Mutations in a nanobody designed against Comamonas lipid A deacylase

The target is lipid A deacylase from Comamonas, with the sequence: MTHIRHWLALACLAGCAPLLAQTTSSYQTPTMYLQAGAGEDSSQALVLGVTLPWKSWSWPLGGGLVRGHWDLYAGAWSGRDLAQDRFHTAVIGAGPSLRWRGQQGASPWFLEAGTGLMVSHKHFYASDERMATRWNFASHIGLGMNWGPRQEHELSLRLQHASNASAKKPNPGVNFLLLRYAHAF

The starting binder, a nanobody numbered sequentially along its chain, is: QVQLQESGGGLEQAGDSLRLSCAASGLFTFLYNSGWFRQAPGKEREFVAYIKPFDGRTYYTNSVKGRFTISRDNAKNTVYLQMNSLKPEDTAVYYCARGFFSRPLKSPENVVYWGQGTQVTVSS

Computed backbone of the complex, before any changes:
């Protein structure tokens, strides 16, 4: 009885202390994430990724702080081809993101914008057209929050646009509404 | 919730024009495809036209291509169907519709919100 009681008390104390230590600096740690959502014309996305924070770079803005990170991911997109048959493609991508947090960077809430390059092994389809390239720019905006004793949990809602910026036509573009769960490690 | 109000229906002669309007109210209207379906007597509701929320790309059923034009005024949160060169077979109750952007608004099962409908009658 005493061993279990002491163990539970130690777990409670340990869980509280890291939260206080991490609220001011924990947003500078790498994360691993799972991201999923839906796009136009029955499109779907599921990716795993990592975020790698930029070292000491920051930019004060509007009573808050902007920080940056690299975003790297791999996964799958699914959609319907011109015959309306479902197909799947692997995707990989990478790019920079900027994240703003109020309260001089201490807020658990954040706004994010980012961009990057993605590559798929098949041409994707959107708006009844075959996208002309297997590489596309992927840009997003997002809103999210952190929680937990070390602020180690993150949830965000993201709107992503992918297109080749008219480098080759057809370039209909595809938009996704995405949900991301990330965990600091 | 999204609430939809159609207007502009009526009686027209073949060859004439008519413009339907659909005003929407509610949250997150930018997440919906906007469109029109119609139901002739004794028939099921059929797709007429829809417009995508993000890029404004439009889709039409074959029988109305070149005669009907769908458009959107985002400031008024209103979708229009301009119906030119009306034919007697265009006679139907026209329903404004919204469906989530992730699914084509080409079938009734993809509709999340319906309007009450407005009658369009085209005589020879």

Every structure and every effect on binding described here comes from computation, not from experiment.

The F101M variant is set against its parent, the starting design, and its predicted binding is far inferior. In the parent, F101 of the binder's CDR3 rests on the target's strand residues G39, E40 and L177. With methionine, the binder cannot be placed reliably on the target. A broad, rigid ring probably covers this surface in a way that a flexible chain cannot. F101 is retained.

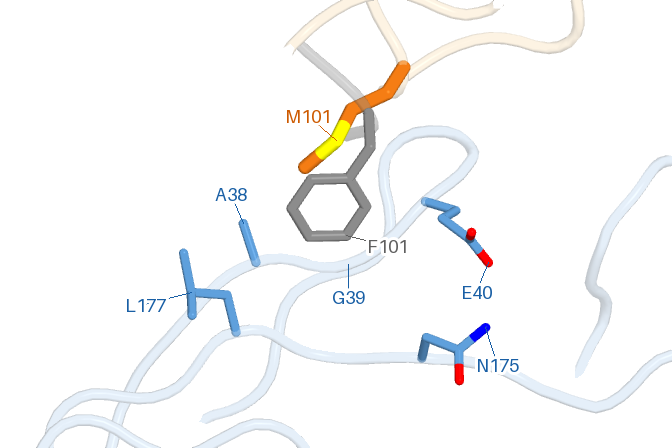
Close-up of F101M near target A38, G39, E40, N175 and L177, with the old side chain in gray, the new one in orange and the target's residues in blue. Each close-up shows one of several predicted models, with close polar atoms joined by dashes; the discussion ignores those that don't recur across predictions.

S102Y, also in CDR3, is estimated to diminish binding and is dropped. The backbone of the binder's S102 hydrogen bonds to the backbone of D41 and S42 in a target loop, whereas Y102 keeps only the link to S42. Because these are main-chain bonds, the effect is presumably indirect, with the bulky ring fitting poorly where the two chains run close together.

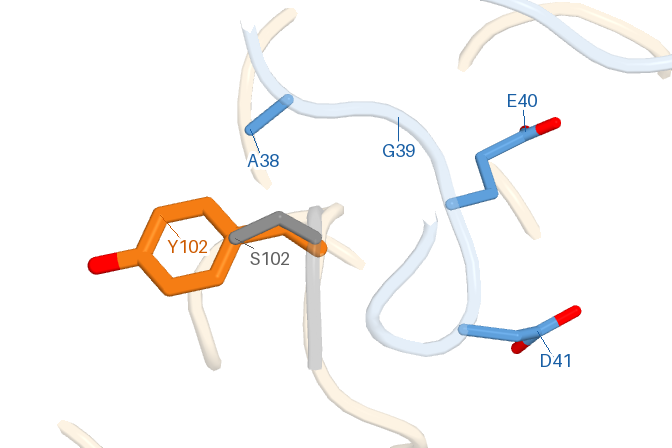
Close-up of S102Y with target A38, G39, E40 and D41.

With S102H, the binder is expected to bind the target less avidly, so serine stays. H102 likewise keeps the backbone bond to S42 and loses the one to D41. The binder's P104 also leaves D41, while its D55 gains a hydrogen bond to target S127. A ring again appears too large for this position.

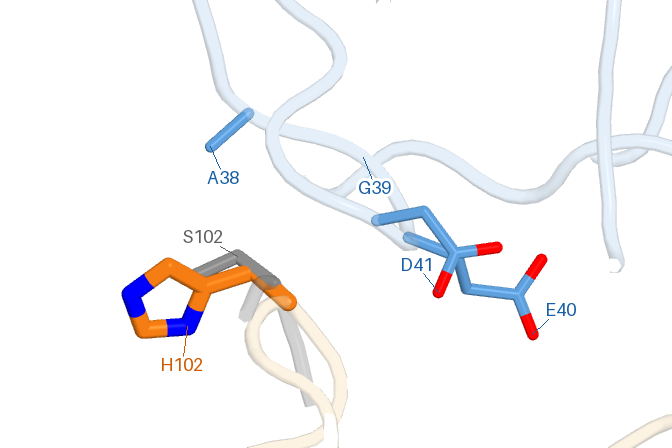
Close-up of S102H with target A38, G39, E40 and D41.

When T29S and R103K are both present, the binder's modelled hold on the target stays about the same. Position 29 in CDR1 has no lasting contact as threonine or serine, and position 103 in CDR3 only grazes target S42 as arginine or lysine. These conservative mutations lie outside the core of the interface, and neither is kept.

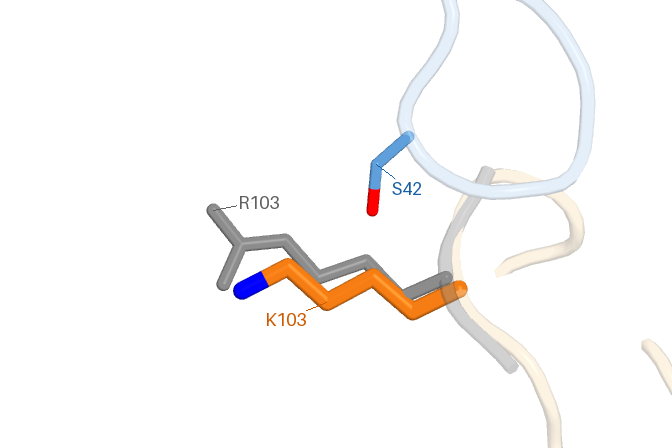
Close-up of R103K with target S42.

The variant carrying Y50L and S102K is predicted to bind far less tightly than the parent and is discarded. In the parent, Y50 of CDR2 lightly brushes target D41, and S102 pairs with the backbone of D41 and S42. The variant has no dependable binding geometry. A long lysine may crowd position 102, and leucine may support the binder's loops less well than tyrosine, but the two effects cannot be separated.

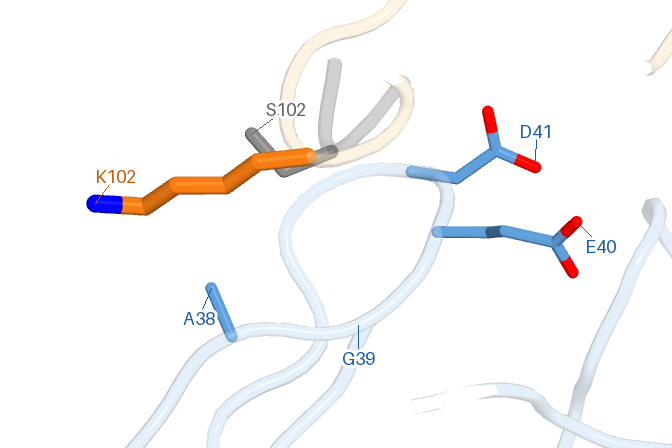
Close-up of S102K with target A38, G39, E40 and D41.

The Y50R variant is compared with the parent, and its computed binding is inferior. Position 50 trades a marginal contact with target D41 for an equally marginal one with D128, forming no salt bridge. The binder's F101 gains contact with target A38, but S102 loses its backbone bond to D41. Positive charge near acidic residues is evidently not enough, and Y50, which is kept, may help position its neighbors.

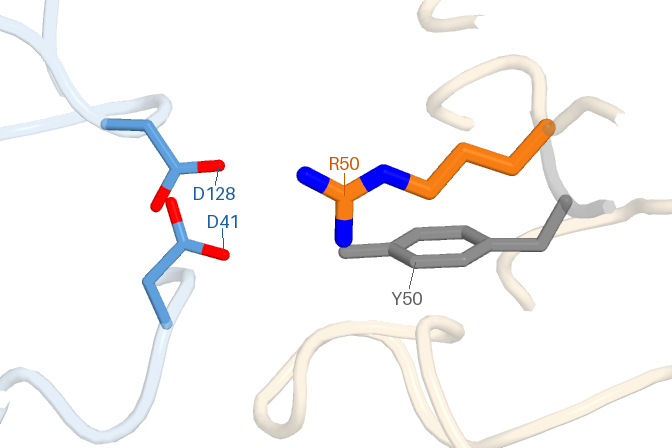
Close-up of Y50R with target D41 and D128.

F100Y together with S102G is estimated to diminish binding greatly, and the parent stands. The parent's F100, in CDR3, just reaches target L177, while S102 supplies the backbone pairing. The model of the variant is too uncertain to yield contacts. Glycine could make the loop too flexible, or the added hydroxyl could suit the leucine poorly, but this variant does not distinguish between them.

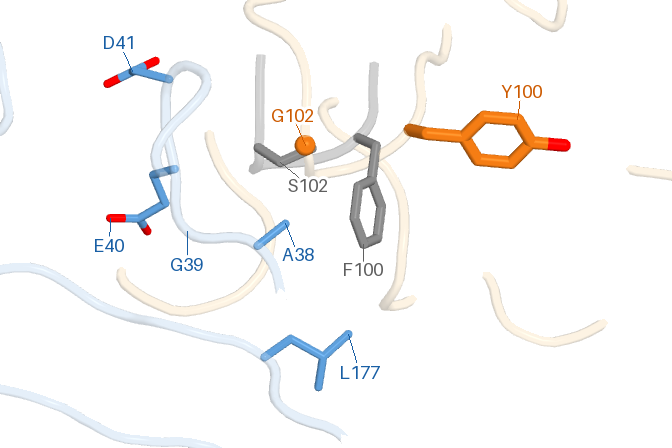
Close-up of S102G and F100Y with target A38, G39, E40, D41 and L177.

With P104R, the binder is expected to bind the target more avidly. P104 in CDR3 simply lies against target D41. Arginine preserves that contact and adds salt bridges to D41 and D128, while the binder's D55 and Y59 gain hydrogen bonds to S127 and D128, respectively. A long, positively charged side chain seems well placed here to join two acidic target loops. This variant becomes the parent.

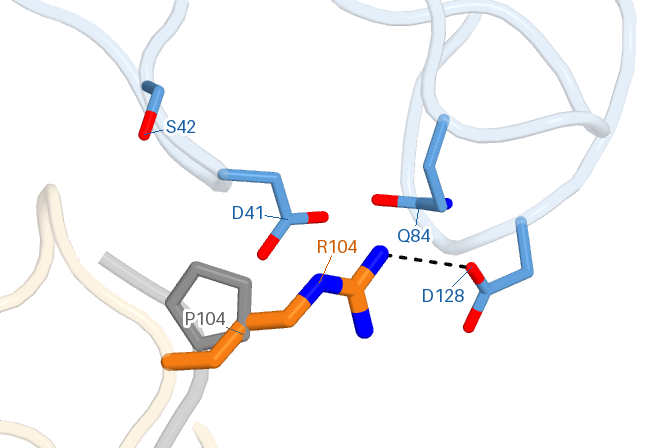
Close-up of P104R with target D41, S42, Q84 and D128.

When R104P and P108A are introduced together, the binder's predicted hold loosens. Restoring proline at 104 leaves the packing against target D41 but removes the salt bridges to D41 and D128, and the binder's Y59 loses its bond to D128. Position 108 in CDR3 makes no stable contact in either form. The reversion is the likelier cause, since it undoes the preceding gain, and the parent keeps R104 and P108.

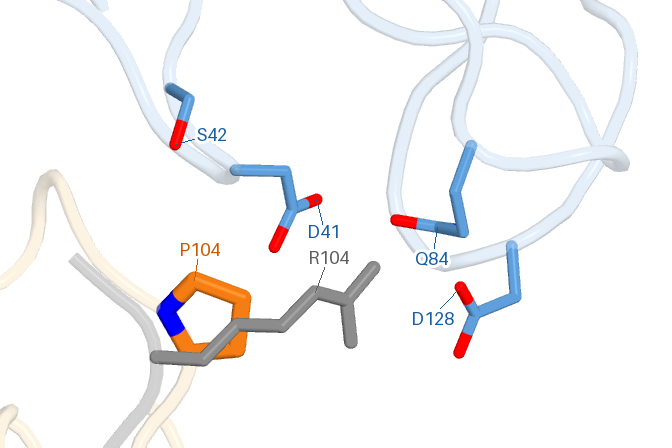
Close-up of R104P with target D41, S42, Q84 and D128.

The S102T variant is computed to bind about as tightly as the parent and is not adopted. Threonine keeps the backbone bond to target S42, loses the one to D41, and settles against A38 and G39. The packing offered by its extra methyl group may offset the lost bond. The position thus accommodates a small branched side chain.

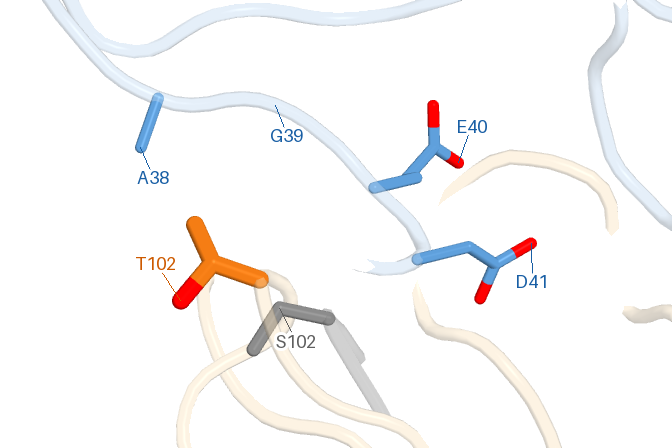
Close-up of S102T with target A38, G39, E40 and D41.

The variant with Y50N and F101L is set against the parent, and its predicted binding is far inferior. It replaces both the tyrosine at the edge of target D41 and the phenylalanine covering G39, E40 and L177, and no trustworthy arrangement of the complex emerges. The result agrees with a need for the ring at 101, although Y50N may contribute. Both mutations are dropped.

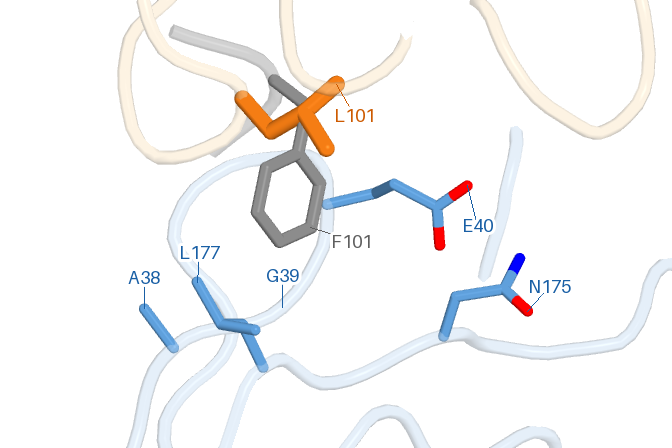
Close-up of F101L, with the variant laid onto the earlier design's pose, showing target A38, G39, E40, N175 and L177.

D55N combined with K106Y is estimated to boost binding. In the parent, D55 of CDR2 sits close to the like charge of target E40. Neutral asparagine removes that repulsion, keeps the hydrogen bond to S127 and adds one to the backbone of P172. The binder's R57 now also lies against P172, and Y59 exchanges its bond to D128 for one to the backbone of S127. K106 in CDR3, which formed a salt bridge with D128 in the starting design, has no lasting contact in this parent, and Y106 only skims D128. The contacts point to D55N, but it is not tested alone. Both mutations enter the new parent.

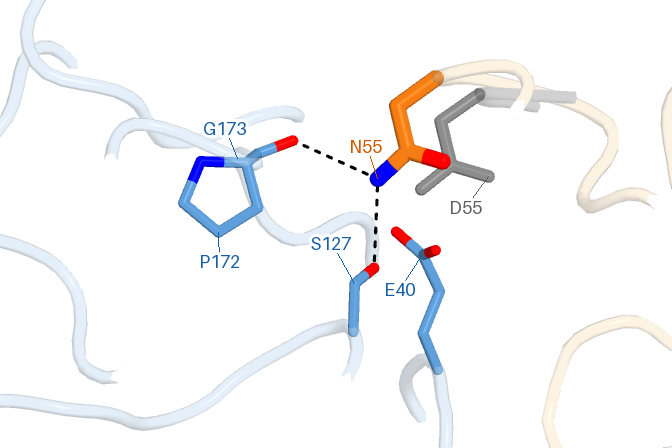
Close-up of D55N with target E40, S127, P172 and G173.

With S102T and Y106R, the binder is expected to bind the target more avidly, and this variant becomes the parent. S102 by now bonds only to the backbone of target S42, so threonine keeps that link and adds packing against A38 and G39. R106, like the tyrosine before it, is only marginally in touch with D128. The binder's Y59 gains packing against S127, while R104 loses its salt bridge to D41. Since S102T alone made little difference in an earlier parent, the gain could reflect the changed background, the positive charge near D128, or both.

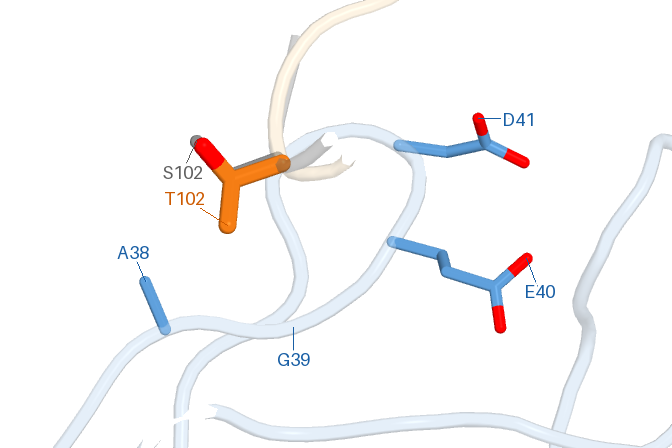
Close-up of S102T with target A38, G39, E40 and D41.

Once T102L is present, the binder's modelled hold loosens, so threonine remains. Leucine still contacts target A38 and G39 and has backbone bonds to both D41 and S42. However, the neighboring F101 loses G39 and L177 and meets L159 instead, and the binder's Y59 no longer packs against S127. The larger side chain seems to displace the F101 ring, a cost that the regained bond to D41 does not repay.

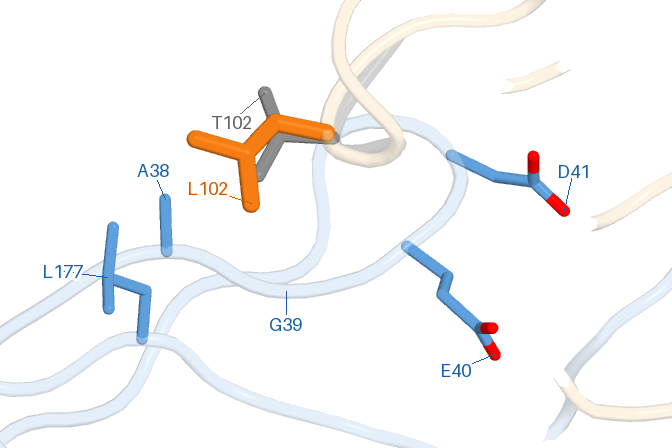
Close-up of T102L with target A38, G39, E40, D41 and L177.

The variant carrying F100Y and R104K is predicted to bind about as tightly as the parent and is not kept. Lysine reproduces the contacts that R104 has in this parent: packing against target D41, a hydrogen bond to Q84 and a salt bridge to D128. Y100 gives up the phenylalanine's contact with L177, while the binder's F54 gains contact with E40 and R106 forms a salt bridge with D128. Gains and losses may cancel. The tolerance of F100Y here casts suspicion on glycine in the earlier pairing with S102G, although the parents differ.

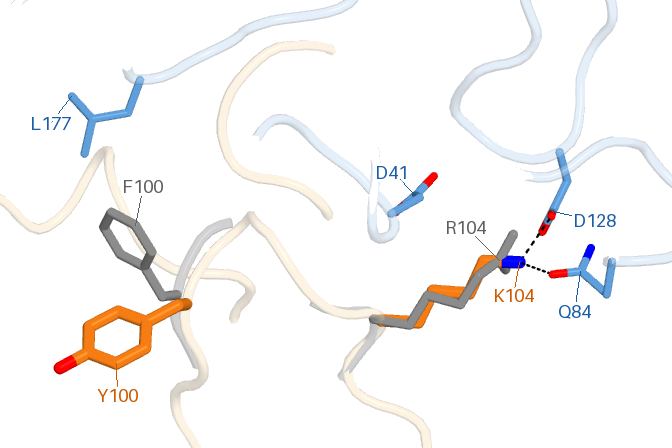
Close-up of R104K and F100Y with target D41, Q84, D128 and L177.

The best design overall carries D55N, S102T, P104R and K106R relative to the start. It is predicted to bind far better than the starting design, with a confidently modelled interface, and its sequence is: QVQLQESGGGLEQAGDSLRLSCAASGLFTFLYNSGWFRQAPGKEREFVAYIKPFNGRTYYTNSVKGRFTISRDNAKNTVYLQMNSLKPEDTAVYYCARGFFTRRLRSPENVVYWGQGTQVTVSS

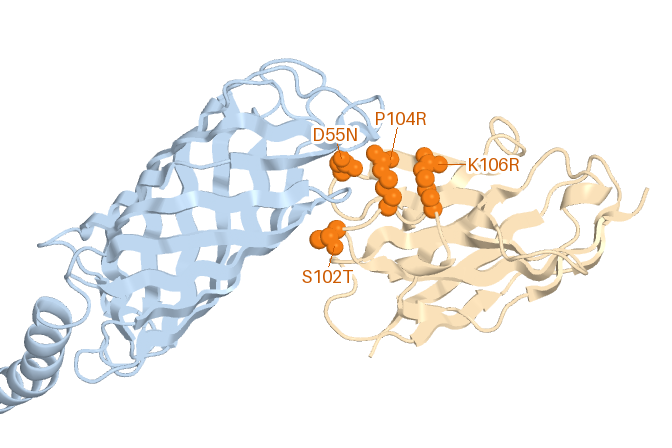
The whole final complex, with the target in pale blue, the binder in pale orange and the side chains that differ from the start as orange spheres.

The predictions favor a binder that covers the target's strands with aromatic rings and meets its acidic loops with positive or neutral polar groups. In CDR3, phenylalanine at 101 spans target G39, E40, N175, F176 and L177, with F100 alongside on L177. Position 102 suits a small residue, serine or threonine, whose backbone pairs with target S42. Position 104 suits a long, positive side chain that reaches D128 and Q84, with arginine best supported and lysine a plausible substitute.

In CDR2, the favored design has neutral asparagine at 55, bonding to target S127 and P172. Around it, K52 forms salt bridges with E40 and D41, R57 forms one with E129, F54 rests on N175, and Y59 lies against S127 and D128, although these four binder positions are not varied. The predictions argue against replacing F101 with an aliphatic residue, placing bulky side chains or probably glycine at 102, and substituting Y50. Negative charge beside target E40 also appears best avoided.